# Fitting a minibinder to a thioredoxin surface

How can a small protein cover oily side chains while also accommodating the charged ones beside them? The site on this target, thioredoxin from Alteribacillus, mixes leucines, isoleucines and tyrosines with lysines and glutamates. Burying nonpolar surface generally helps binding, while burying a charge without a partner is costly.

Target sequence: MENETSILLFSKEENLYEEKPYYQALLHLNKQCGNEEMNIKIVSANNNDLVKYLGIKTFPSLYVMEGKNMQSVYEGEADSFNIETFLKKNIRCEKGKEMND

Starting minibinder, 80 residues: MKFSKRQLGIIARKIYKEALDILRKKGEDVSKFSEESDENVEFVLTLFSNPEYAEKIYEARPDLEELYKSLIEAYKELNQ

Every structure and binding outcome here is computed, not measured. Each design makes changes to the incumbent, the best binder so far, and is compared with it.

At the start, the binder's M1 and F3, in its N-terminal loop, lie against a patch that includes target L26, L27, L29 and I40. Its first helix runs past target I42, Y23 and L16, and its fourth faces target K20, Q24 and K31.

## The N-terminal loop and the fourth helix

Is the design with F3W and L71D predicted to bind worse than the incumbent? Yes, far worse. F3 rests against target L26, L27, N30 and I40, while L71 in the fourth helix grazes target L27. The variant has no reliable modelled placement. Tryptophan may be too bulky, or aspartate too polar for a leucine's place.

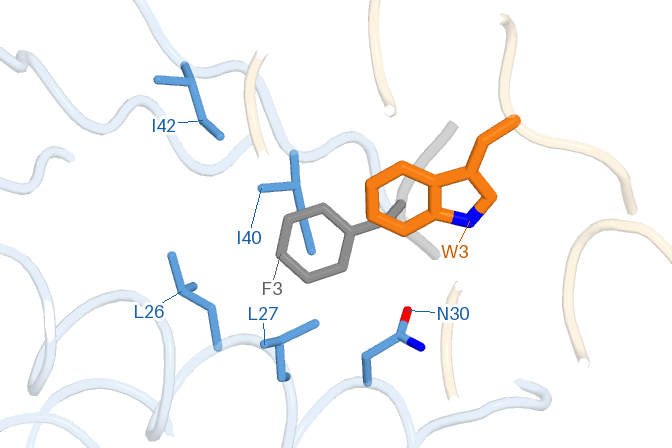
F3W, laid onto the earlier pose, near target L26, L27, N30 and I40, with the old side chain gray, the new one orange and target residues blue. In every panel, a dashed line is a polar contact in that particular model; the text goes by what most predictions agree on, which may be fewer bonds.

What is the predicted effect of F3L and E55K on binding? Neutral. Leucine keeps the phenylalanine's contacts, including its backbone hydrogen bond to target N30, so an aromatic ring seems unnecessary. Position 55, in the third helix, has no lasting target contact with either charge.

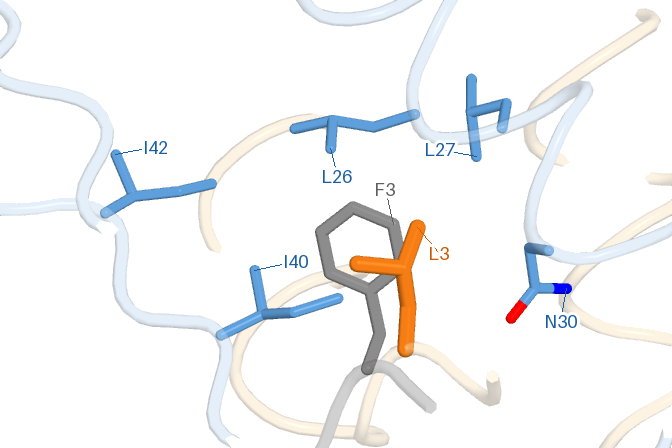
F3L beside target L26, L27, N30 and I40.

Are D63I and E77Y a good or bad idea for binding? A bad one, as predicted affinity drops. Both lie in the fourth helix. I63 still touches target K20, and Y77 trades a faint contact with target K31 for one with G34. Removing acids near lysines may cost some electrostatic attraction.

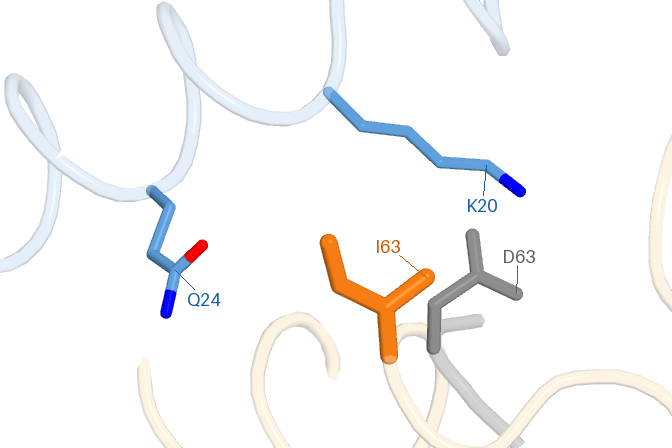
D63I beside target K20 and Q24.

With L67Y and L71I, is modelled binding tighter, looser or the same? Far looser. L67 nestles among target L16, K20, Y23 and Q24, and L71 only brushes target L27. The variant cannot be placed with confidence. Tyrosine may overfill the space at 67, though the branched isoleucine could also disturb the helix.

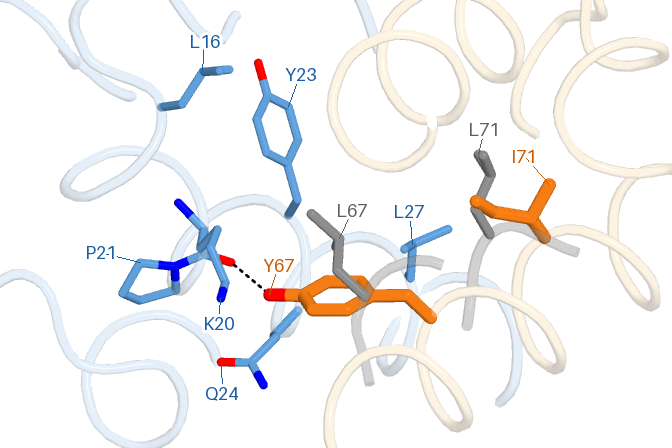
L67Y and L71I near target L16, K20, Y23, Q24 and L27.

## The first helix and its neighbors

After K14R and E66Q, is the binder expected to attach better? No, less well. R14 keeps the lysine's salt bridge to target E19 and hydrogen-bonds to target S11 and Y23 instead of the K12 backbone. In the fourth helix, Q66 loses the glutamate's hydrogen bond to target Q24, which may contribute to the decline.

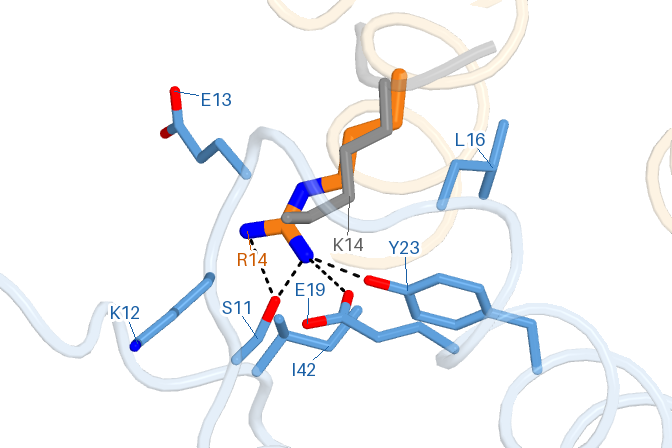
K14R among target S11, K12, E19 and Y23.

Suppose Q7D and S70N are introduced: is binding predicted to drop? No, it stays level. D7 retains the contact with target K41 and the hydrogen bond to the target I42 backbone. N70 still touches target L27 but loses the serine's hydrogen bond to target Q24. Backbone bonds along the binder's N-terminal loop also rearrange, perhaps compensating.

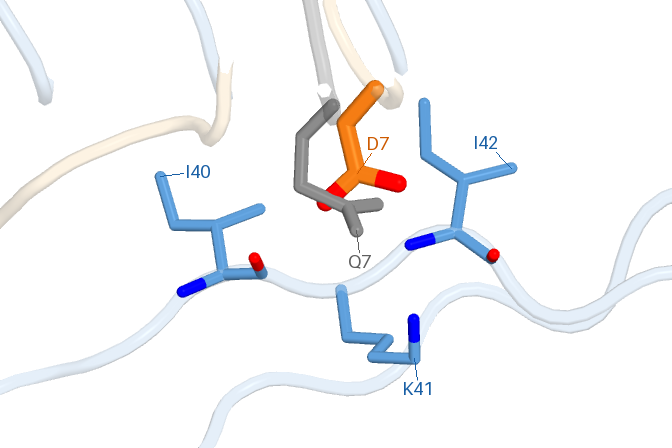
Q7D beside target I40, K41 and I42.

Does pairing Q7D with K32Q make predicted binding worse? No, it is comparable. This time D7 touches target K41 and I42 without the backbone hydrogen bond, suggesting that bond is dispensable. The binder's loop position 32 makes no consistent target contact before or after.

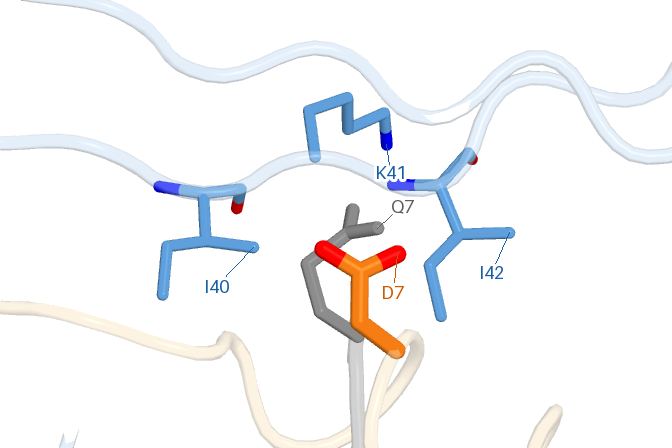
Q7D near target I40, K41 and I42.

What is the computed effect of I10V and R13Q? Neutral. The smaller V10 still reaches target I42, while Q13 gives up the arginine's salt bridge to target E13. That ion pair may be worth little because water competes for both charges.

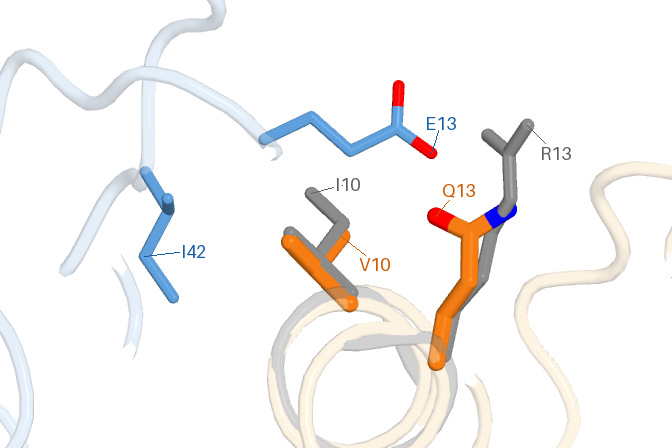
I10V and R13Q beside target I42 and E13.

## The loops and the helical face

Are F3L and R61Y a good or bad idea? A good one, as predicted affinity rises. L3 again preserves the phenylalanine's contacts. In the loop before the fourth helix, R61 only skims target Y17, whereas Y61 lies against both target L16 and Y17. Covering these side chains with a ring is a plausible benefit, though neither change is tested alone. Both carry forward in the new incumbent.

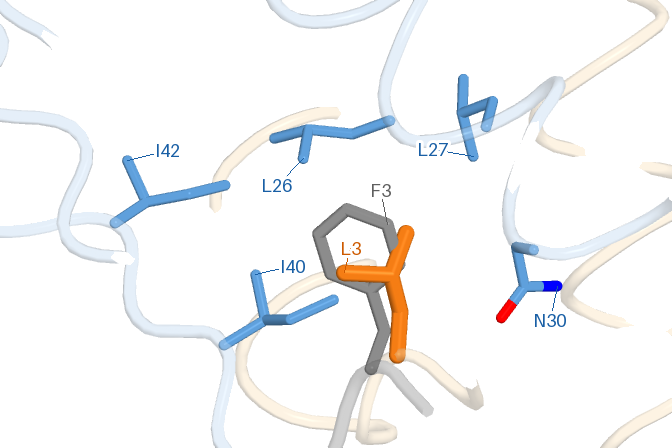
F3L against target L26, L27, N30 and I40.

Do L3K and D63E leave modelled binding tighter, looser or the same? Much looser. The binder shifts, and K3 leaves the nonpolar patch for a salt bridge with target E4. The binder's M1 loses target L26, L29 and I40, while E63 makes firmer contact with target K20. The patch probably cannot accommodate a charge.

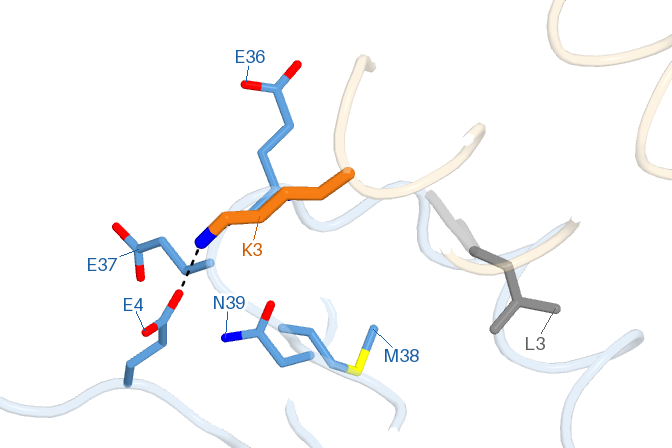
L3K near target E4, E36, E37, M38 and N39, with the old binder laid onto the new pose.

Is the binder expected to attach better after I15P and E66Q? No, far less well. P15 sits closer against target L16, but proline lacks the backbone NH that a helix needs and may distort the first helix. Q66 loses the salt bridge that E66 makes with target K20 in this incumbent, and the binder's M1 again loses nonpolar contacts.

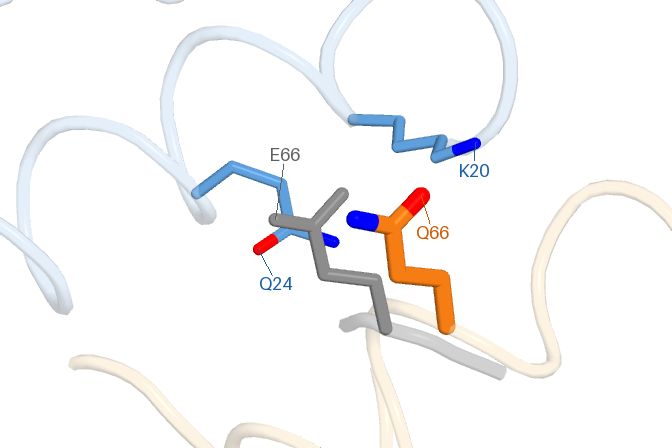
E66Q beside target K20 and Q24.

If L64F and E73N are made in the fourth helix, is binding predicted to drop? Yes, sharply. F64 touches target L16 more fully than leucine does, but the binder's Y61 loses that contact, as though the rings compete. The short, neutral N73 also forfeits the salt bridge to target K31.

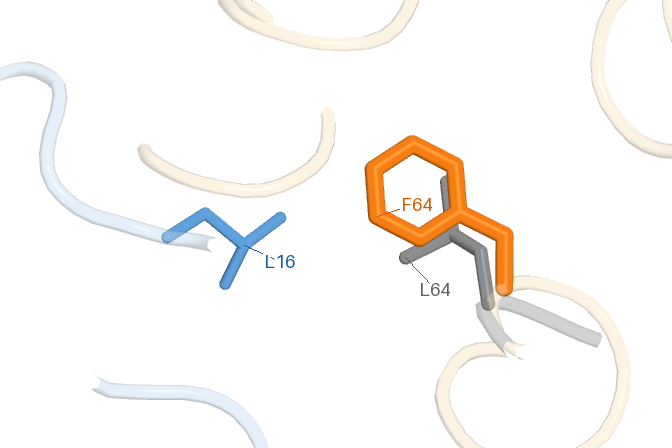
L64F beside target L16.

Is the design with E66T and L67Y a worse binder in the prediction? Yes, much worse. T66 loses the glutamate's hold on target K20 and Q24. Y67 reaches target L16 but lets go of Q24, as does the hydrogen bond from the binder's S70. The larger ring may unsettle this stretch of helix.

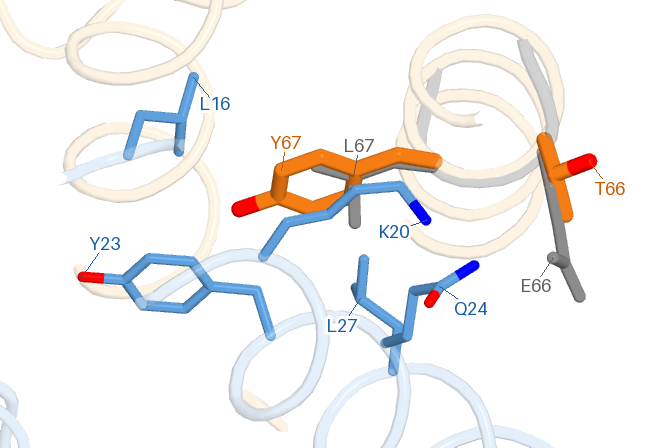
L67Y and E66T near target L16, K20, Y23, Q24 and L27.

What verdict describes the predicted effect of Q7E and Y61N? Negative. E7 keeps the glutamine's contacts and adds target I40. N61 abandons target L16 and Y17, and the binder's E66 and L67 lose target K20. This fits the idea that a ring at 61 supports this end of the interface.

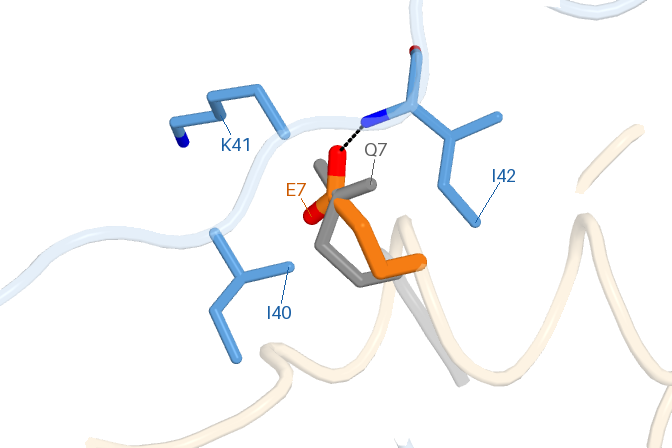
Q7E beside target I40, K41 and I42.

## The helices around target L16 and Y23

Are I11Y and L64F a good or bad idea? A bad one, with a large fall in predicted affinity. In the first helix, I11 touches target Y23, L27 and I42, but Y11 loses I42. F64 only grazes target L16, and the binder's Y61 again loses that residue. Both new rings may be too large.

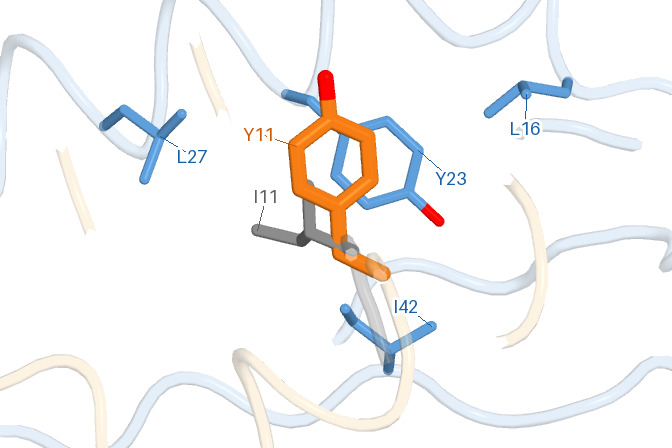
I11Y among target L16, Y23, L27 and I42.

What is the computed verdict on Q7N and L67Y: tighter, looser or the same? Far looser. N7 loses target K41 and moves its hydrogen bond from the target I42 backbone to that of I40. Y67 gains target L16 but loses Y23, and the binder's Y61 and E66 both shed contacts, again suggesting crowding.

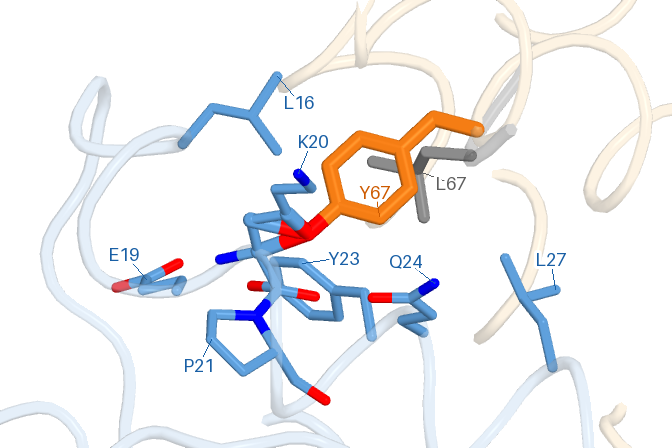
L67Y near target L16, K20, Y23 and Q24.

Is attachment expected to improve with L3Y and E66I? No, it becomes far worse. No dependable bound structure emerges, so the reasons are uncertain. Tyrosine brings a hydroxyl to the leucine's largely nonpolar patch, and isoleucine cannot reproduce the glutamate's salt bridge to target K20.

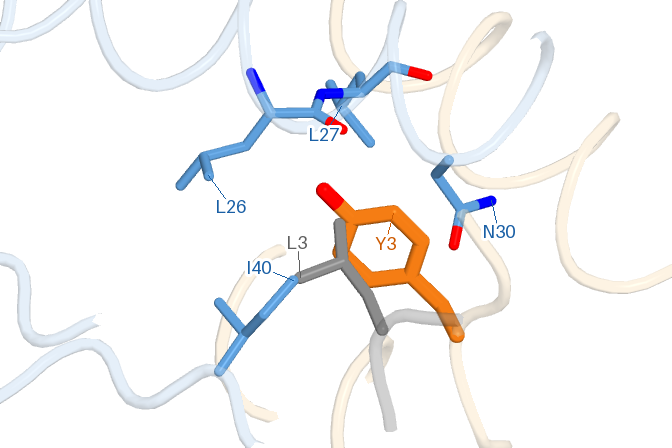
L3Y, laid onto the earlier pose, near target L26, L27, N30 and I40.

Assuming Q7E and K14V are introduced, is binding predicted to drop? No, it is predicted to rise. E7 stays against target K41 and keeps the hydrogen bond to the I42 backbone. V14 gives up the lysine's bonds to target E19 and K12, but lies against target E13, L16 and Y23. The binder's I15 also settles against target L16. Closer nonpolar packing may outweigh the lost polar contacts, which include E66's salt bridge to target K20, though the two changes cannot be separated. Both are kept.

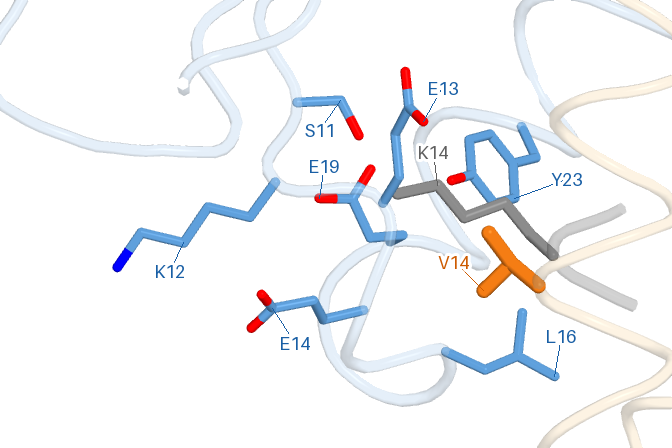
K14V among target K12, E13, L16, E19 and Y23.

## The whole interface

The best design carries F3L, Q7E, K14V and R61Y. It is predicted to bind far better than the starting binder, with a confidently modelled interface.

Final sequence: MKLSKRELGIIARVIYKEALDILRKKGEDVSKFSEESDENVEFVLTLFSNPEYAEKIYEAYPDLEELYKSLIEAYKELNQ

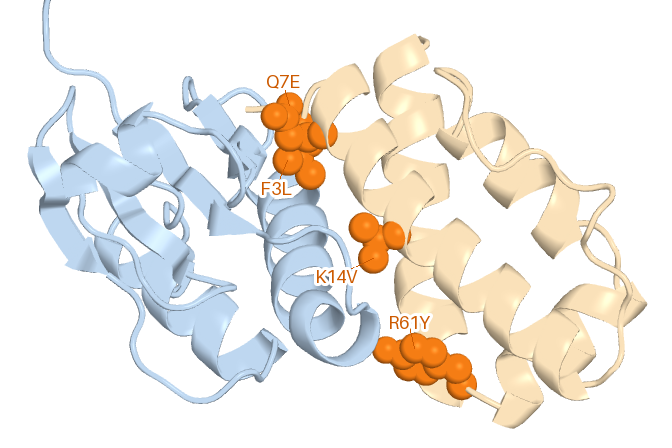
The final complex, with the target pale blue, the binder pale orange and the side chains that differ from the start as orange spheres.

The predictions favor closely fitting nonpolar side chains at the heart of this site, although paired changes make each preference an inference. Binder M1 and a leucine or phenylalanine at 3 cover the patch around target L27, L29 and I40. Binder I11 and L67 flank target Y23, and isoleucine or valine at 10 meets target I42. Around target L16, the favored combination is a compact valine at 14, leucine at 64 and tyrosine at 61, whose ring also reaches target Y17.

The polar positions differ in tolerance. Binder position 7, beside target K41, accepts glutamine, aspartate or glutamate, and the salt bridge from binder R13 appears optional. The predictions favor keeping glutamate at 66, near target K20 and Q24, and at 73, opposite target K31, since every design replacing either fares worse.

They argue against tryptophan, tyrosine or lysine at binder position 3, aromatic rings at 11, 64 or 67, and proline within the first helix.